# Side-chain replacements in a minibinder against a Vibrio DUF3293 protein

The target was a DUF3293 domain-containing protein from Vibrio.

Target sequence: MQIDSSLIQAYLATYFYTDKPIAFHRFCVITACNPRSKKVSDFDNNLRNKQLEADLAEHVHQPVLAGDETKQWCEESYIVEISLQKAIELAKRYEQNAIYYIEDGELFLVFVSGKQMSAGTFSEKVRFVR

Starting binder sequence: SRLERFLARFEGVALTPEQREMLEELLESAETALRIAERMRANGKDPRRFLENFFAILNRFADELLQ

All structures and outcomes described here were computed, and none was measured experimentally.

1. Ile57Trp enlarged a residue on the binder's third helix that lay against the target's Phe122, Ser123 and Val126. Predicted affinity decreased sharply, and the starting design remained the parent. No reliable binding mode emerged, probably because the indole was too bulky for the space isoleucine had filled.

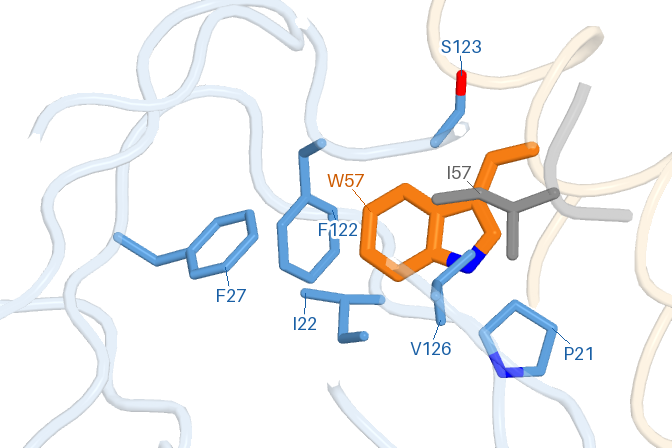
Ile57Trp near target Phe122, Ser123 and Val126, with the old side chain gray, the new one orange and target residues blue. Each close-up shows one of several predicted models, with close polar atoms joined by dashes; the text follows the consensus of the predictions, so the two can differ.

2. Lys45Gln neutralized a binder loop residue whose positive charge sat near the target's Arg26. The variant ranked about level with the parent and was not kept. Glutamine only grazed target His25 and Arg26, while binder Glu18 gained a salt bridge to target Arg130. Any repulsion from the lysine had apparently cost little.

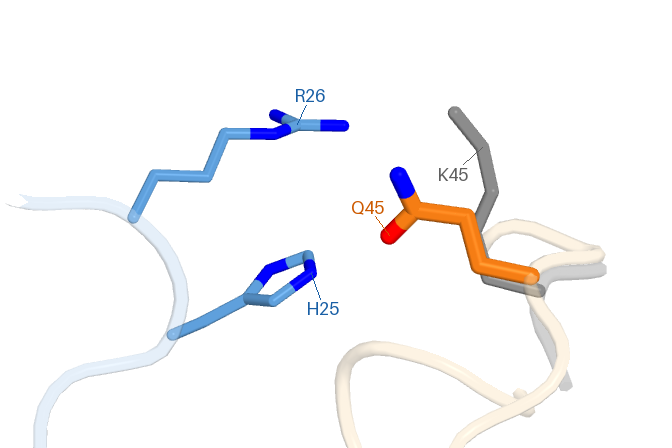
Lys45Gln beside target His25 and Arg26.

3. Phe61Arg and Glu64Met came together on the third helix. Phe61 had covered target Thr18, Lys20, Pro21 and Phe128, and Glu64 had touched Phe128. The modelled interface deteriorated badly. Met64 reached target Phe128 and Arg130, but Arg61 retained only Phe128 and brought its charge near Arg130; binder Met22 also lost Phe128. Lost aromatic packing and charge repulsion were plausible causes.

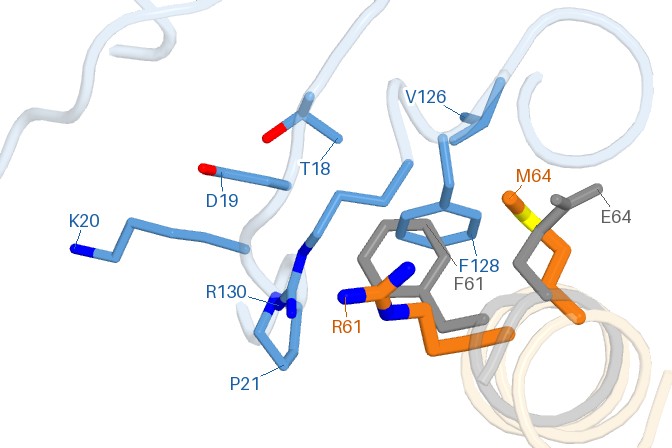
Phe61Arg and Glu64Met with target Pro21, Phe128 and Arg130.

4. Phe50Lys and Phe61Val removed two binder rings, the first from target Phe24 and His25, the second from the patch around Pro21 and Phe128. The pair was predicted to impair binding severely. The binder could not be placed with confidence, presumably for want of hydrophobic contact, though the two effects could not be separated.

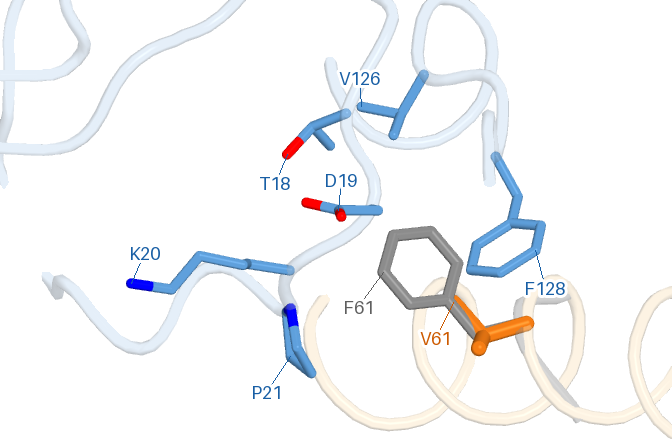
Phe61Val, laid onto the parent's pose, near target Lys20, Pro21 and Phe128.

5. Phe50Arg changed only the ring resting on target Phe24 and His25. This variant ranked far lower than the parent. It had no dependable pose, suggesting that a flexible, charged side chain could not stand in for the flat, nonpolar ring.

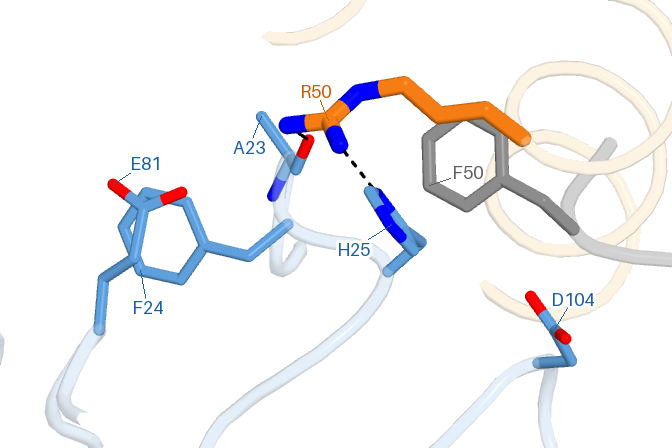
Phe50Arg with target Phe24, His25 and Asp104.

6. Leu65Lys altered a residue near the binder's C terminus that had no persistent target contact. The variant was expected to be a weaker binder. Lysine gained a contact with target Phe128, which did not explain the decline; the leucine may have helped the binder's own helices pack.

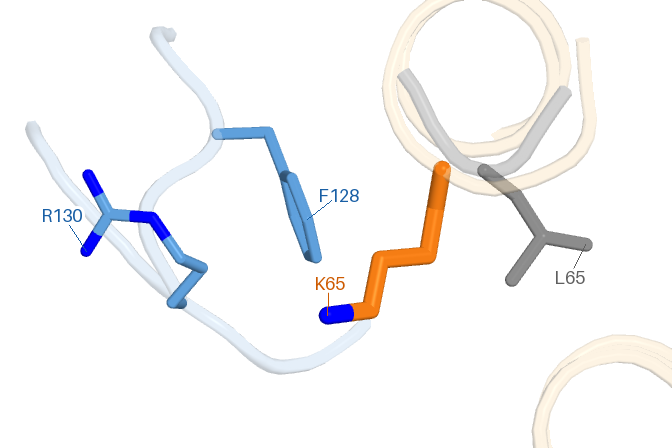
Leu65Lys near target Phe128 and Arg130.

7. Asn53Leu and Arg60Asn replaced two polar residues of the third helix. Asn53 had touched target Gly105 and hydrogen-bonded to the Ser123 backbone, while Arg60 had bonded to the backbone of Ser123 and Val126. Predicted affinity decreased steeply, and no convincing complex formed. Leucine's side chain cannot hydrogen-bond and asparagine lacks arginine's reach, so either replacement could have been responsible.

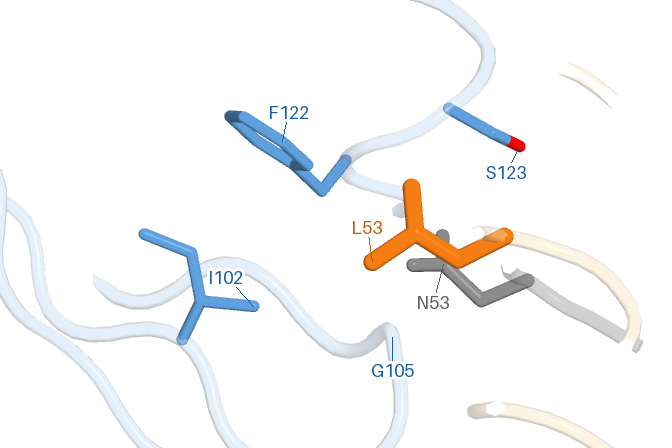
Asn53Leu among target Gly105, Phe122 and Ser123.

8. Phe61Gln put an amide in place of the ring spanning target Thr18, Lys20, Pro21 and Phe128. The modelled interface deteriorated. Glutamine kept Pro21 and Phe128 and bonded to the Lys20 backbone. Binder Glu25 gained target Pro21, but binder Met22 and Leu58 lost their contacts. The hydrogen bond seemingly did not repay the lost nonpolar packing.

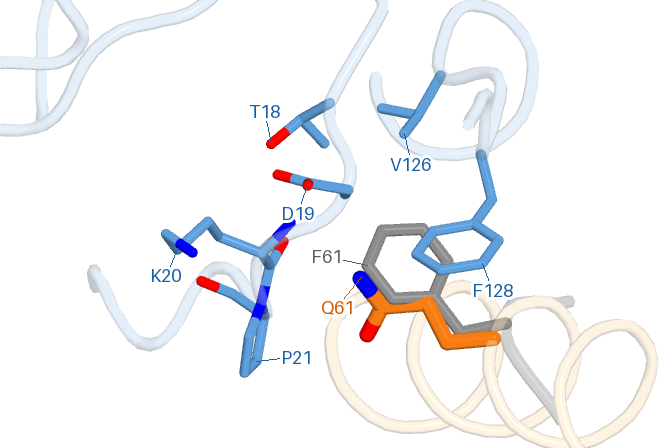
Phe61Gln with target Thr18, Lys20, Pro21 and Phe128.

9. Asn53Asp introduced a negative charge, with little change of shape, where the binder met target Gly105 and the Ser123 backbone. Predicted affinity increased, and this variant became the parent. Aspartate preserved both interactions and added packing and a hydrogen bond with the serine itself. Binder Ile36, Phe50 and Phe54 also gained target His25, Asp104 and Pro21, respectively. Ser123 lay near the start of a short helix, where exposed backbone amides probably suited a carboxylate.

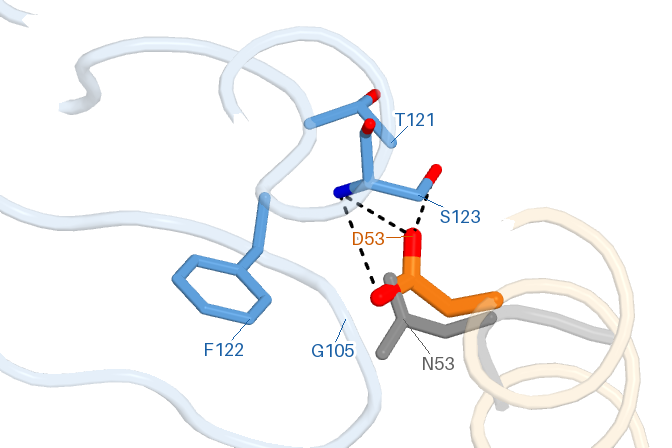
Asn53Asp beside target Gly105, Thr121, Phe122 and Ser123.

10. Arg49Tyr and Phe50Glu changed neighbours on the third helix. Arg49 had formed a salt bridge with target Glu106, and Phe50 had contacted target Phe24, His25 and Asp104. The variant ranked far below the new parent, and its placement was uncertain. An acid replacing the ring near Asp104 was a likely cause, although it was not tested alone.

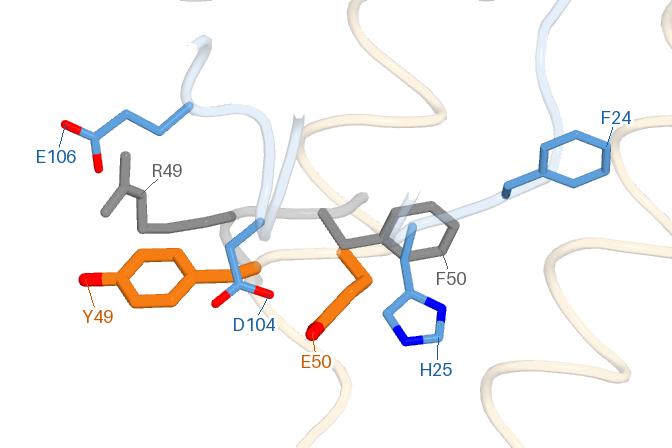
Arg49Tyr and Phe50Glu with target Phe24, His25, Asp104 and Glu106.

11. Arg49Lys shortened the binder's salt-bridge partner for target Glu106 while preserving its charge. Predicted affinity was essentially unchanged, and arginine stayed. Lysine made only glancing contact with target Asp104 and Glu106, so the bridge appeared to contribute little.

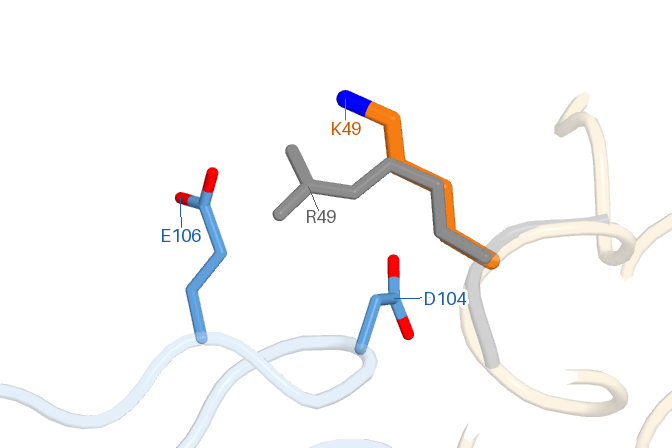
Arg49Lys near target Asp104 and Glu106.

12. Met40His changed a second-helix residue lying on target His25, and Phe61Trp enlarged the ring that, in this parent, touched target Thr18 through Pro21, Val126 and Phe128. The result was expected to be a much weaker binder. No trustworthy pose was found. The indole may have crowded its site, but the histidine could also have contributed.

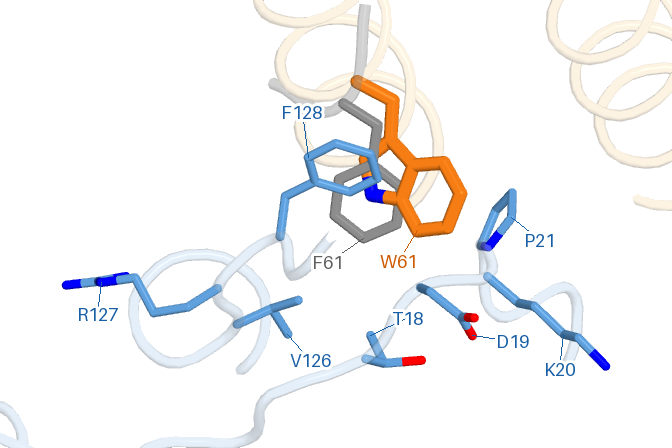
Phe61Trp among target Thr18 through Pro21, Val126 and Phe128.

13. Phe54Ile exchanged the third-helix ring lying along target Pro21, Ile22 and Ala23 for a branched aliphatic group. It was predicted to impair binding greatly. The binder had no well-defined position, implying that hydrophobicity alone was insufficient and that this loop needed the ring's reach or flat face.

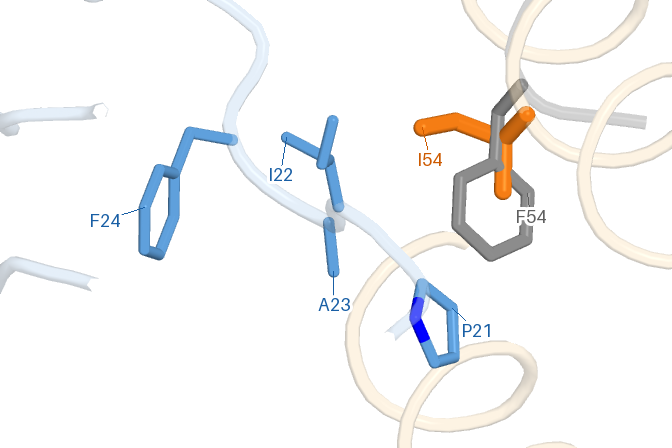
Phe54Ile along target Pro21, Ile22, Ala23 and Phe24.

14. Asp53Glu lengthened the acid that touched target Gly105 and hydrogen-bonded to Ser123. The variant ranked lower. Glutamate retained Gly105 and the bond to the serine side chain but lost the backbone bond; target Asp104 now met binder Arg49 instead of Phe50. The extra methylene probably pushed the carboxylate out of position, so geometry seemed to matter as well as charge.

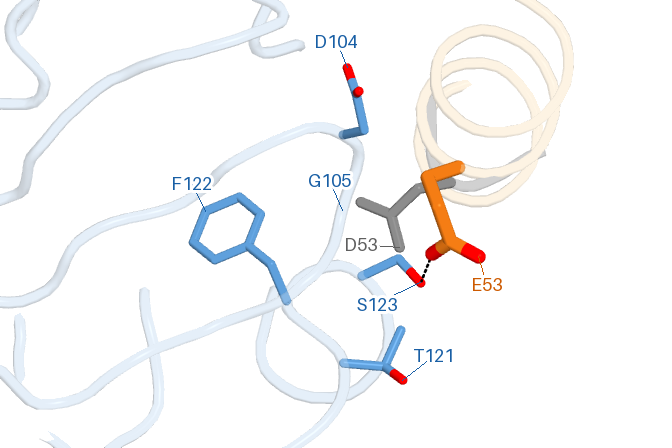
Asp53Glu with target Asp104, Gly105 and Ser123.

15. Ile57Leu and Glu64Arg were made together, the isoleucine having touched target Phe122, Ser123 and Val126, and the glutamate Phe128. The modelled interface deteriorated severely. Leu57 kept Val126 but traded Phe122 and Ser123 for Pro21, and binder Phe61 lost target Thr18 and Asp19. Arg64 lay against Phe128 and bonded to its backbone. Altered branching at position 57 may have spoiled the fit, though neither replacement was isolated.

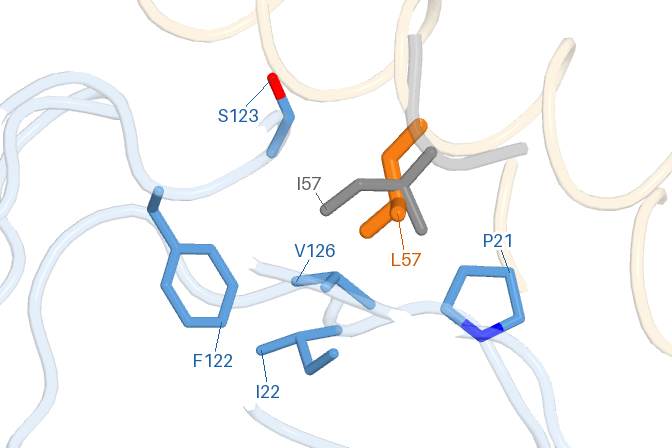
Ile57Leu among target Pro21, Phe122, Ser123 and Val126.

16. Asp53Lys reversed the charge facing target Gly105 and Ser123, while Leu65Pro changed a helical residue with no lasting target contact. Predicted affinity decreased greatly, and the complex could not be modelled reliably. Lysine could not accept hydrogen bonds as aspartate had, and proline may have disrupted the end of the binder's helix.

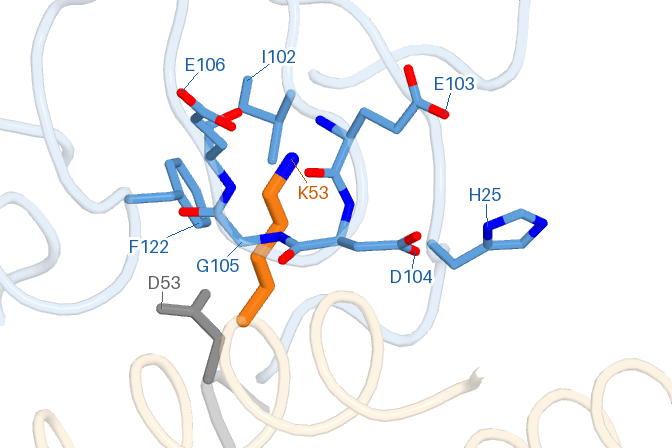
Asp53Lys, laid onto the parent's pose, near target Asp104, Gly105 and Phe122.

17. Glu64Met, this time alone, replaced the acid resting against target Phe128. The variant ranked alongside the parent and was set aside. Methionine made the same contact, so the charge seemed dispensable. This also pointed to Phe61Arg as the main liability in variant 3, albeit with a different parent.

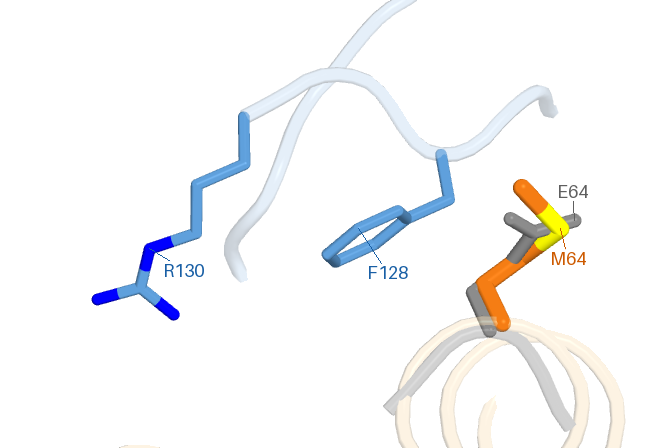
Glu64Met beside target Phe128 and Arg130.

18. Leu26Phe enlarged a second-helix residue touching target Pro21, and Gln67Arg changed the binder's terminal residue, which had no stable target contact. The pair was predicted to improve binding, and both were carried forward. Phe26 spanned target Pro21 and Phe128, and binder Met22 gained target Asp19. Arg67 found no steady partner, making the added aromatic packing the likelier explanation, though it was not tested separately.

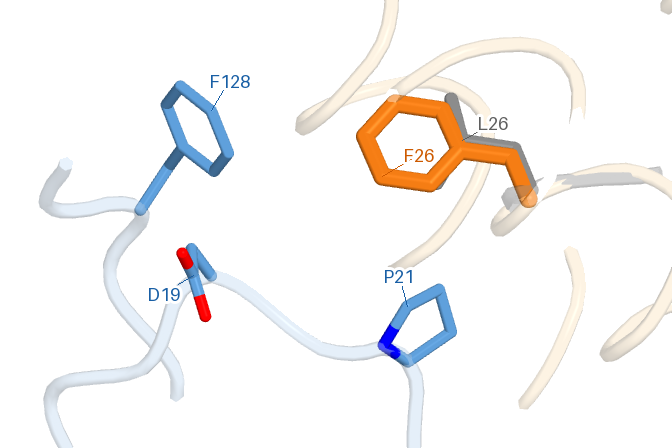
Leu26Phe with target Asp19, Pro21 and Phe128.

19. Phe61Tyr added a hydroxyl to the ring seated among target Thr18 through Pro21, Val126 and Phe128. The variant ranked far lower than its parent. Tyrosine bonded to the Lys20 backbone but lost Thr18, Asp19 and Pro21. Binder Met22 lost target Asp19 and binder Phe54 lost Pro21, although binder Glu25 gained Pro21 and a salt bridge to Lys20. Accommodating the hydroxyl probably displaced the ring.

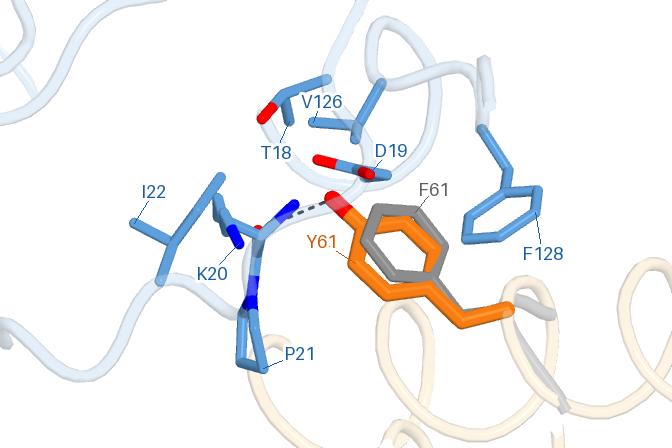
Phe61Tyr with target Thr18, Asp19, Lys20, Pro21 and Phe128.

The best design overall was variant 18, carrying Leu26Phe, Asn53Asp and Gln67Arg. It ranked far higher than the starting design, and its interface was predicted with confidence.

Final binder sequence: SRLERFLARFEGVALTPEQREMLEEFLESAETALRIAERMRANGKDPRRFLEDFFAILNRFADELLR

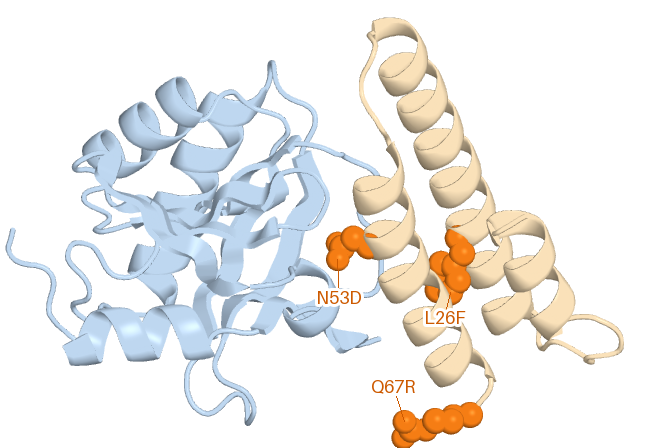
The final complex, with the target pale blue, the binder pale orange and side chains that differ from the start as orange spheres.

The predictions favored a binder that laid closely fitted nonpolar side chains along the target's Thr18 to His25 stretch and against Val126 and Phe128. The binder's third helix carried most of this interface, with phenylalanine preferred at 50, 54 and 61 and isoleucine at 57. On the second helix, Phe26 probably extended the same patch. The favored polar contacts were a short carboxylate at binder position 53, bonded to target Ser123, and possibly binder Arg60, which reached the target backbone but was never varied alone.

The changes to avoid, by these predictions, were charge at binder position 50, a smaller branched residue at 54, extra bulk at 57, a longer acid at 53 and lysine at 65. Every variant that replaced Phe61 ranked lower, even those that gained a hydrogen bond there. The single replacements at binder positions 45, 49 and 64 made little predicted difference.